# Reading a nanobody interface with the small subunit of N,N-dimethylformamidase

The target is the small subunit of N,N-dimethylformamidase from Burkholderiales: MYEIQPEDAELLKHFRTTTTKNRPLKLNRLLNRLRMEPMAGKQVIVCTKPYSEYAIGRLGEGRGDPVELAPQRYAKLADAQWALLKIRWAIHSPYPWPSDLD

The binder starts as this nanobody, numbered sequentially rather than by an antibody scheme: QLQLVESGGGLVQAGGSLRLSCTASGRTDSMGWFRQGPGKEREFVALINGKGGSTYYADSVKGRFTISRDNAKNTLYLQMNSLKSEDTAVYYCAADKRPVVFVKDLDYWGKGTRVTVSS

In silico complex, binder last:
Amino acid sequence: MYEIQPEDAELLKHFRTTTTKNRPLKLNRLLNRLRMEPMAGKQVIVCTKPYSEYAIGRLGEGRGDPVELAPQRYAKLADAQWALLKIRWAIHSPYPWPSDLD
Amino acid sequence: QLQLVESGGGLVQAGGSLRLSCTASGRTDSMGWFRQGPGKEREFVALINGKGGSTYYADSVKGRFTISRDNAKNTLYLQMNSLKSEDTAVYYCAADKRPVVFVKDLDYWGKGTRVTVSS
Repeated sequence: MYEIQPEDAELLKHFRTTTTKNRPLKLNRLLNRLRMEPMAGKQVIVCTKPYSEYAIGRLGEGRGDPVELAPQRYAKLADAQWALLKIRWAIHSPYPWPSDLD
Repeated sequence: QLQLVESGGGLVQAGGSLRLSCTASGRTDSMGWFRQGPGKEREFVALINGKGGSTYYADSVKGRFTISRDNAKNTLYLQMNSLKSEDTAVYYCAADKRPVVFVKDLDYWGKGTRVTVSS
């Protein structure tokens, strides 16, 4: 399992300006690490209104448990994806989120 | 141990206004309001986080309720305008010392203050 390094925080700035076709290999490795967790309690993006509203959810512990939604709503999928990256960084990384990315 | 004390509840006519307060015994990050109406489960009303002061509201109260805080006084407020009979509930203050994303992660809860909206 990849161990997150202090310098990996510098990769985060490229997330919003790259696509899956042109992301640096080091950023892709970091992103893969940040989504490695069990399905129970896993953070997901939920479309709450078609094409117009998204939220971040947390999967339940078992089958049939409802998805818990965080109260924040996003008009753009890209903004929800950015917020989810920040959440996953906080879960998996011992390093603070760079303040200049806010 | 962080303690939360609500105040400001009471009887008010429909269409009226009321302001709730919640004083914390120490520093907090995320703070929010919840309510439980007669025969209903407790529901989320509003959340304010400590960094940046971002606010979030349940759809049922958007445009009528305003959450705010005074960090110097460790006090959370809920301004409730255009009150309806369905707003009748016990209102609870909740908080955490850390930022939360999900409201079920708030660890500290007050005992509540009753709001009754008469028709």

Every structure and every change in binding here is a computed prediction, unconfirmed by experiment.

## Round 1: V to M at position 101

Could you say whether V to M at binder position 101 is a favourable change for binding the target?

Prediction: No, unfavourable. In the parent, binder V101 rests against target I87, on a helix. With methionine, the nanobody cannot be placed reliably. Both side chains are hydrophobic, so the longer, more flexible shape may be the problem. The starting design remains the parent.

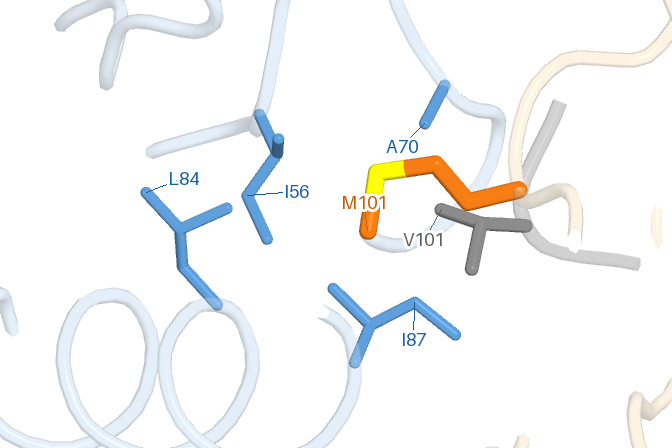
V to M at position 101, with the old side chain gray, the new one orange, and target I56, A70, L84 and I87 blue. Dashes in these pictures mark polar contacts in a single prediction; the description keeps to bonds found in a majority of the models.

## Round 2: F to H at position 102, D to N at position 105

What is the binding outcome of F to H at position 102 with D to N at position 105?

Prediction: A large reduction. Binder F102 lies across target I56, G57, R58, E68, L69 and A70, while binder D105 forms a salt bridge with target R58. The variant has no dependable pose and is dropped. The smaller, more polar ring or the lost charge could each be responsible.

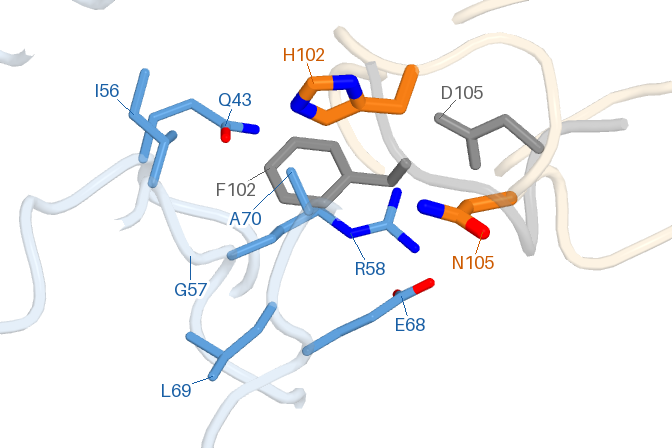
F to H at position 102 and D to N at position 105, near target I56, R58 and E68.

## Round 3: V to A at position 101, F to M at position 102

Does V to A at position 101 with F to M at position 102 improve recognition of the target?

Prediction: No, recognition worsens greatly. Alanine shortens the side chain that meets target I87, and methionine removes the flat ring lying against the target's strand and loop. Poorer packing is plausible, although no trustworthy complex emerges to show it. The parent stays.

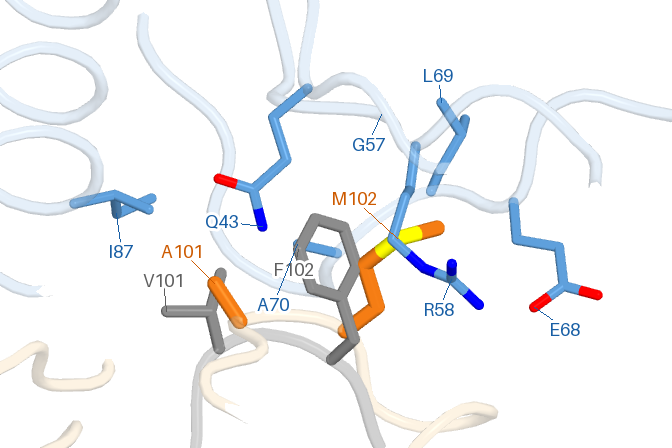
V to A at position 101 and F to M at position 102, near target R58, A70 and I87.

## Round 4: L to F at position 47, F to Y at position 102

Is L to F at position 47 with F to Y at position 102 favourable for binding?

Prediction: Neutral, neither favourable nor harmful. Binder L47 only grazes target P71, whereas F47 sits against it. Binder Y102 keeps most of the old ring's contacts, loses target I56, and hydrogen bonds to target Q43 and the G57 backbone. The site appears to accept either six-membered ring, but the added contacts bring no net gain, and neither mutation is kept.

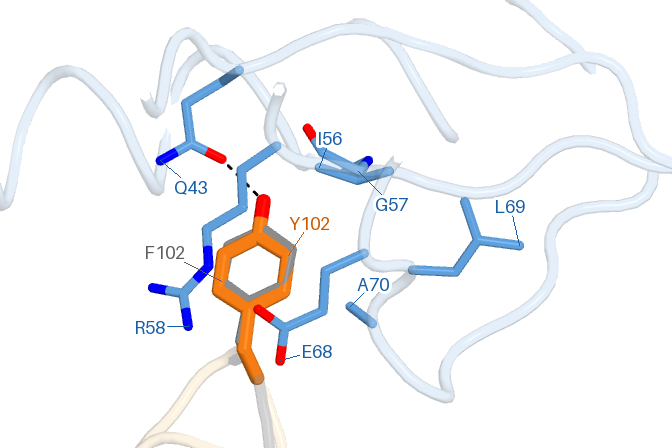
F to Y at position 102, among target Q43, G57, R58 and E68.

## Round 5: K to R at position 51, V to A at position 103

What happens to binding with K to R at position 51 and V to A at position 103?

Prediction: A reduction. In the parent, binder K51 pairs with the charge of target D102, and binder V103 leans on target P71. Arginine keeps the charge but changes its geometry, and alanine offers the proline less surface. The variant's placement is uncertain, the two effects cannot be separated, and the parent stands.

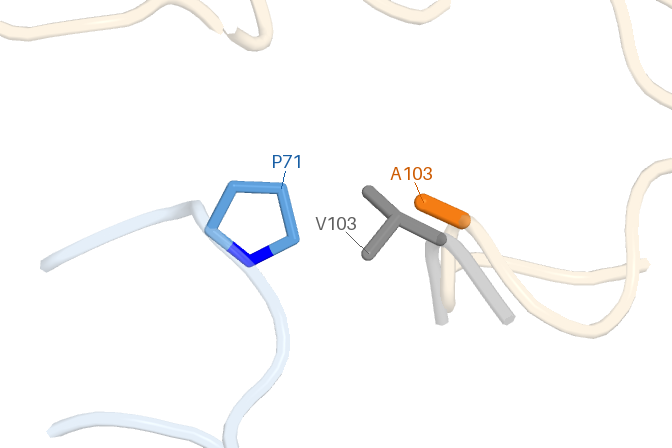
V to A at position 103, beside target P71.

## Round 6: G to R at position 53

Does G to R at position 53 confer improved recognition of the target?

Prediction: No; recognition is essentially unaffected. Neither glycine nor arginine makes a lasting target contact in this pose, so the new charge presumably has no partner. The parent keeps glycine.

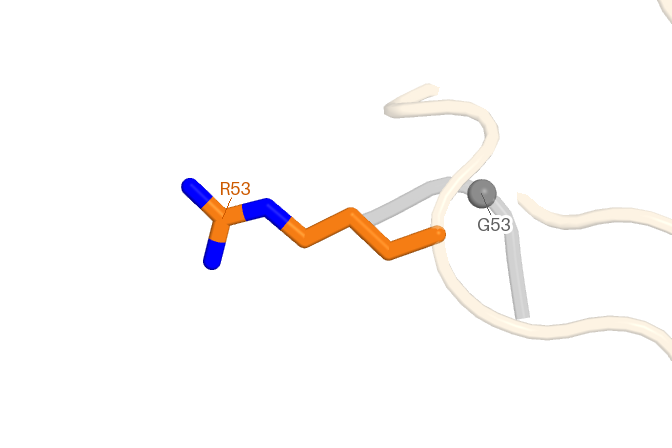
G to R at position 53, with no target residue close enough to draw.

## Round 7: V to N at position 101, F to W at position 102

Would you call V to N at position 101 with F to W at position 102 a favourable change?

Prediction: No, strongly unfavourable. A polar amide replaces the valine against target I87, and a bulkier double ring replaces the phenylalanine beside target G57 and L69. Either might fit poorly, but there is no convincing pose to inspect. Both are discarded.

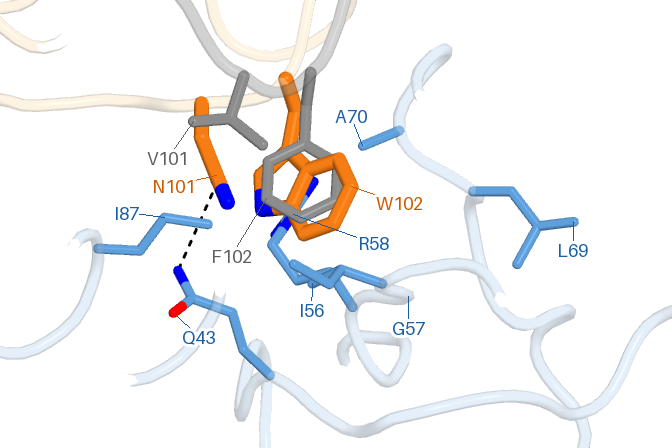
V to N at position 101 and F to W at position 102, near target G57, L69 and I87.

## Round 8: F to L at position 102, D to E at position 105

How does binding respond to F to L at position 102 with D to E at position 105?

Prediction: A large reduction. Leucine stays hydrophobic but lacks the broad face of binder F102. Glutamate stays negative but may overreach the position that lets binder D105 pair with target R58. No reliable complex results, suggesting that shape matters at one or both sites. The parent is unchanged.

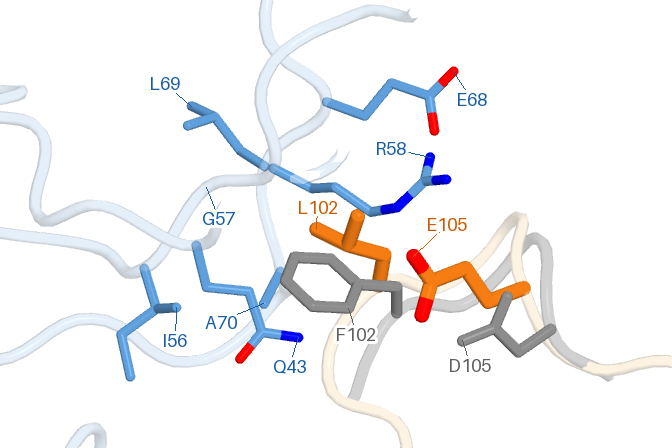
F to L at position 102 and D to E at position 105, near target I56, R58 and A70.

## Round 9: K to V at position 104, D to Y at position 105

Is the target better recognised after K to V at position 104 and D to Y at position 105?

Prediction: No, recognition worsens sharply. Binder K104 touches target E68 and hydrogen bonds to it through the backbone, while binder D105 pairs with target R58. The variant finds no settled pose and is set aside. Uncharged, largely hydrophobic side chains probably suit this charged patch poorly.

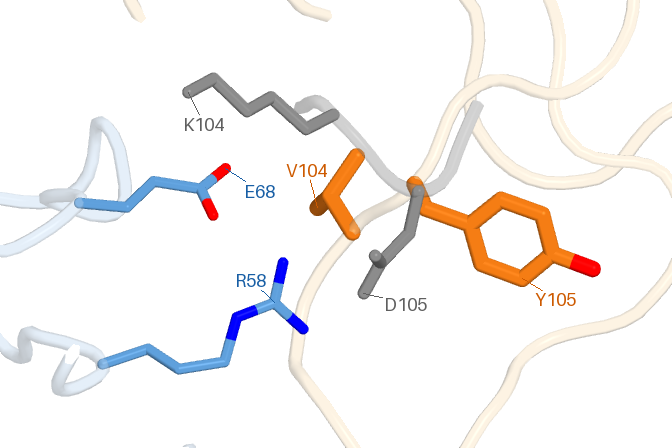
K to V at position 104 and D to Y at position 105, laid onto the parent's pose beside target R58 and E68.

## Round 10: K to N at position 51, D to E at position 105

Could you say whether K to N at position 51 with D to E at position 105 favours binding?

Prediction: No, it is very unfavourable. Asparagine cannot keep the salt bridge to target D102, and glutamate may distort the one to target R58. The pose becomes uncertain, and the parent stays. Glutamate at binder position 105 again accompanies a large loss, though it is not tested alone.

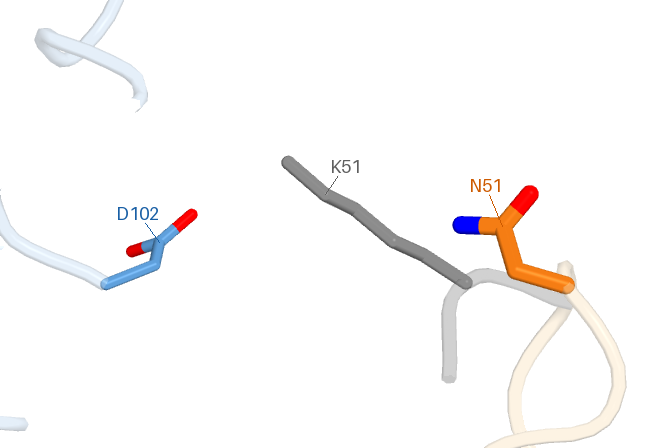
K to N at position 51, laid onto the parent's pose beside target D102.

## Round 11: G to I at position 52, K to S at position 104

What is the binding outcome of G to I at position 52 with K to S at position 104?

Prediction: An improvement. Where glycine has no stable contact, binder I52 nestles against target K86, I87 and A90 on the helix. Binder S104 retains the backbone hydrogen bond to target E68 and adds hydrogen bonds to target R58 and E68, as a small hydroxyl is well suited to do.

The pose also shifts. Binder K51 now rests on target A90 and hydrogen bonds to the backbone of target A90 and S93, while binder Y56 loses its packing on target P71 and its hydrogen bond to target Q72. Either mutation could drive the gain, and both enter the new parent.

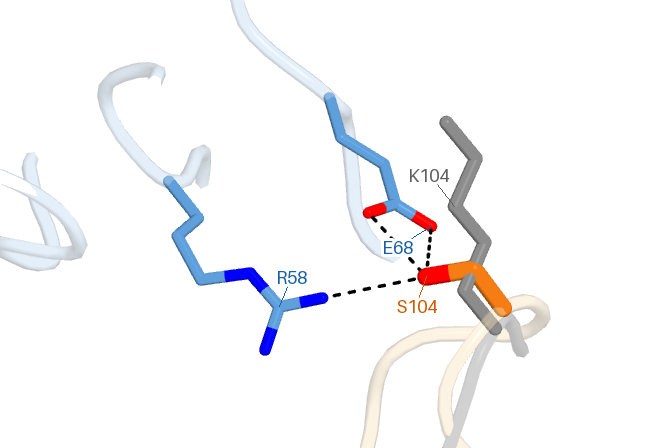
K to S at position 104, with target R58 and E68.

## Round 12: G to R at position 53, V to L at position 103

Does G to R at position 53 with V to L at position 103 improve recognition?

Prediction: No; recognition is about the same. Binder R53 keeps glycine's backbone hydrogen bond to target K86, reaches target W97 and S99, and forms a salt bridge with target D102. Binder L103 meets target P71, as valine does. Losses elsewhere may cancel the gains: binder I52 leaves target A90, binder V101 leaves target A70, and binder Y57 loses its backbone bond to target Q72. Neither mutation is kept.

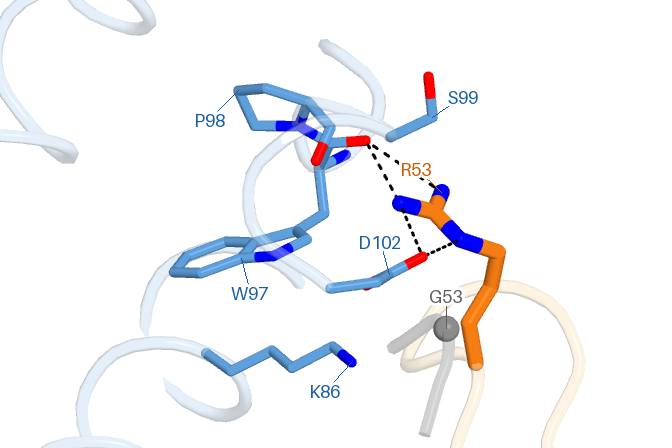
G to R at position 53, with target K86, W97, S99 and D102.

## Round 13: G to I at position 50, G to R at position 53

Is G to I at position 50 with G to R at position 53 a favourable change?

Prediction: Neutral, neither helpful nor harmful. Binder position 50 has no persistent target contact before or after. Binder R53 trades the backbone bond to target K86 for hydrogen bonds to the backbone of target W97 and P98, and pairs with target D102. These contacts do not explain the lack of gain. The parent is retained.

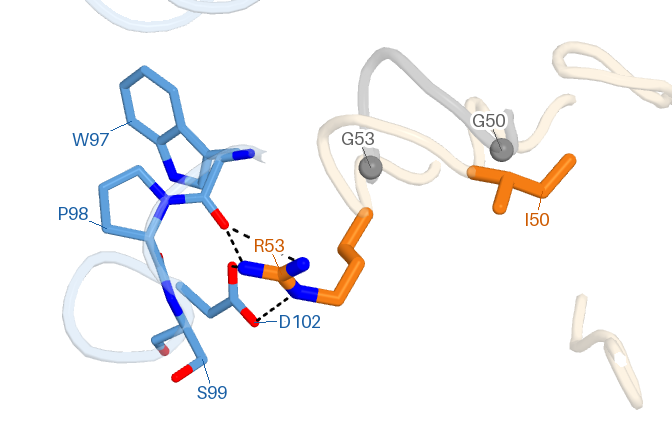
G to I at position 50 and G to R at position 53, with target W97, P98, S99 and D102.

## Round 14: V to T at positions 100 and 101

What does V to T at both positions 100 and 101 do to binding?

Prediction: An improvement. Binder T100 brushes target I87, where valine makes no regular contact, and binder T101 keeps target I87 but gives up A70. Elsewhere, binder I52 gains target W97 and binder P99 gains target A90 and I91, while binder S104 loses its backbone bond to target E68.

Threonine has valine's branched shape with added polarity, which may let the loop settle better against the helix. Neither mutation can be credited alone, and both pass into the new parent.

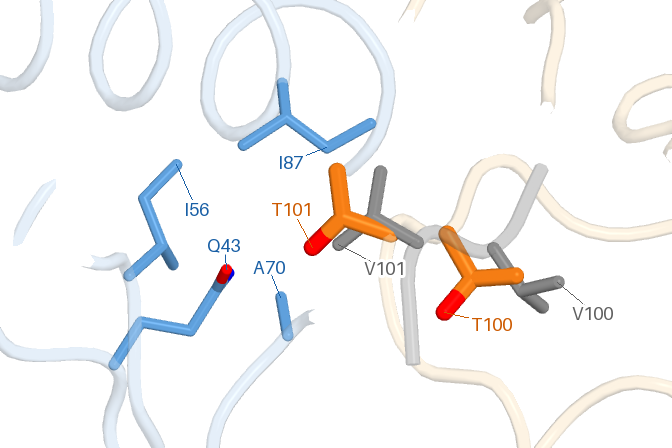
V to T at positions 100 and 101, near target Q43, I56, A70 and I87.

## Round 15: G to R at position 53

Does G to R at position 53, alone on this parent, confer improved recognition?

Prediction: Yes, recognition improves. The parent's G53 has no consistent contact, whereas R53 hydrogen bonds to the backbone of target W97 and forms a salt bridge with target D102. This gain belongs to arginine, which joins the parent.

Context seems to be decisive. In round 6 arginine finds no partner, and in rounds 12 and 13 a companion mutation or the earlier loop sequence may mask its benefit.

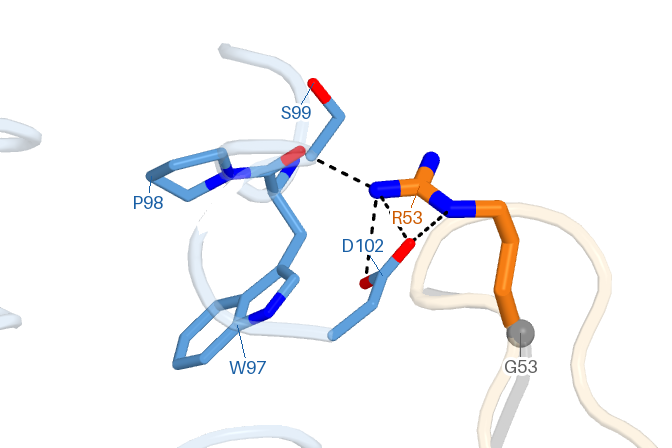
G to R at position 53, with target W97, P98, S99 and D102.

## Round 16: T to I at position 101, V to L at position 103

Would you expect T to I at position 101 with V to L at position 103 to be favourable?

Prediction: No, unfavourable. Binder I101 reaches target I56 and A70 as well as I87, and binder L103 still meets target P71. Binder I52 and R53 gain backbone bonds to target K86, but the isoleucine loses its packing on target K86 and W97, and the arginine its bond to the W97 backbone. Extra bulk in one loop may dislodge another. The parent stays.

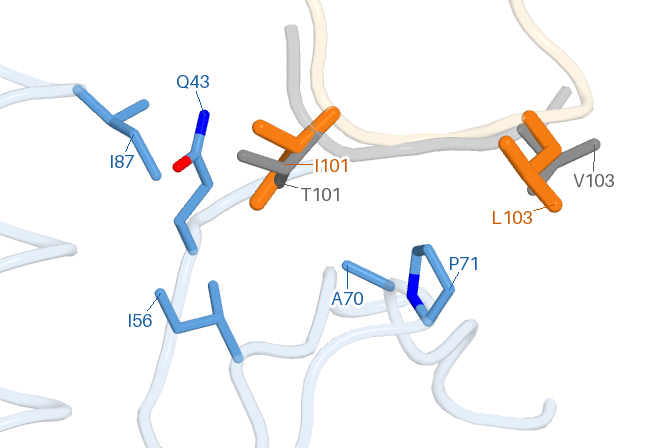
T to I at position 101 and V to L at position 103, near target I56, A70, P71 and I87.

## Round 17: R to F at position 53

What is the binding outcome of R to F at position 53?

Prediction: A reduction. Phenylalanine can supply neither the salt bridge to target D102 nor the hydrogen bond to the backbone of target W97, and it finds no lasting contact of its own. The site seems to reward charge and hydrogen bonding over bulk. The parent keeps arginine.

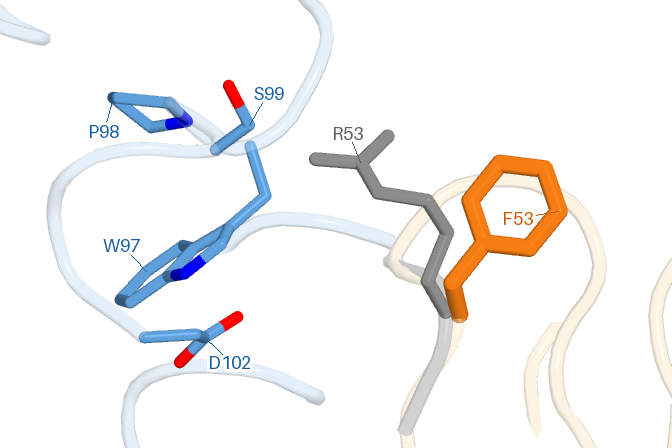
R to F at position 53, with target W97, P98, S99 and D102.

## Round 18: I to P at position 52

Does I to P at position 52 improve recognition of the target?

Prediction: No, recognition worsens greatly. Proline still touches target K86, A90 and W97 but loses I87. Neighbouring binder K51 also loses its packing on target A90 and its hydrogen bonds to the backbone of target A90 and S93. Proline restricts the backbone, so it probably reshapes the loop beyond its own position. Isoleucine stays.

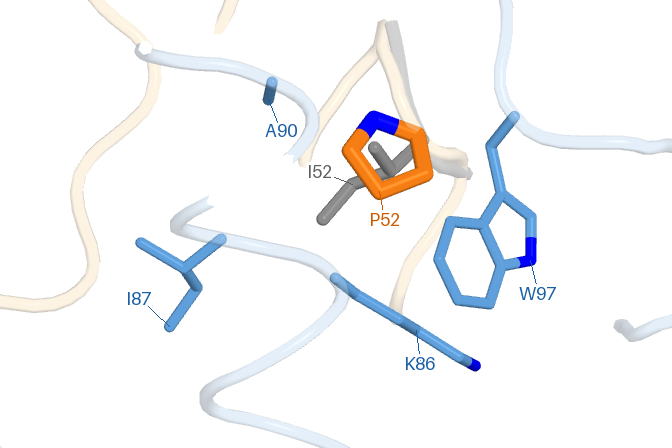
I to P at position 52, with target K86, I87, A90 and W97.

## Round 19: I to Y at position 52, P to V at position 99

Could you say whether I to Y at position 52 with P to V at position 99 is favourable for binding?

Prediction: No, strongly unfavourable. Binder Y52 keeps target A90 and W97 but loses K86 and I87, and binder V99 keeps target I91 but loses A90. Binder R53 also parts from target W97 and D102. Binder D59 no longer sits near the like charge of target E53, but that does not compensate. An oversized ring or a loop loosened by losing proline could be responsible. Neither mutation is kept.

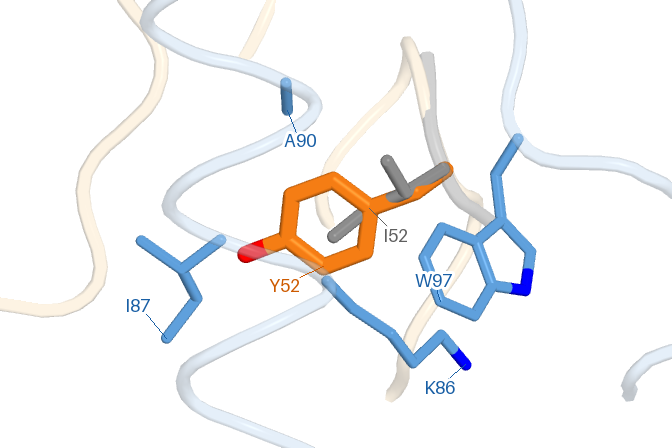
I to Y at position 52, with target K86, I87, A90 and W97.

## What this target wants from a binder

The best design overall is the parent from round 15: QLQLVESGGGLVQAGGSLRLSCTASGRTDSMGWFRQGPGKEREFVALINGKIRSTYYADSVKGRFTISRDNAKNTLYLQMNSLKSEDTAVYYCAADKRPTTFVSDLDYWGKGTRVTVSS

It carries G to I at position 52, G to R at position 53, V to T at positions 100 and 101, and K to S at position 104. It is predicted to bind far better than the starting design, with a confidently modelled interface.

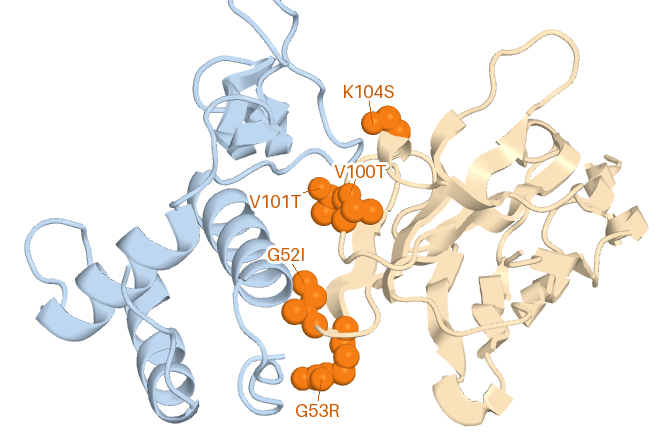
The whole final complex, with the target pale blue, the binder pale orange and the side chains that differ from the start as orange spheres.

Along the target helix from K86 to I91, the predictions favour close packing by modest side chains: isoleucine at binder position 52, proline at 99 and the threonine pair at 100 and 101. Beside them, they favour long, positive hydrogen-bond donors, with binder K51 reaching the target backbone and binder R53 reaching target D102.

On the target's strand and loop around G57 and L69, they favour phenylalanine at binder position 102, with tyrosine apparently tolerated. Binder F44 and V103 cover target P71. The charged patch of target R58 and E68 is best served by short polar residues, serine at binder position 104 and aspartate at 105.

The predictions argue against proline at binder position 52, phenylalanine at 53 and methionine at 101. On evidence from paired mutations only, they also discourage tyrosine at 52, rings of other sizes or aliphatic chains at 102, and replacing aspartate at 105. Added contacts are not enough on their own, so each is best judged alongside what shifts elsewhere in the modelled interface.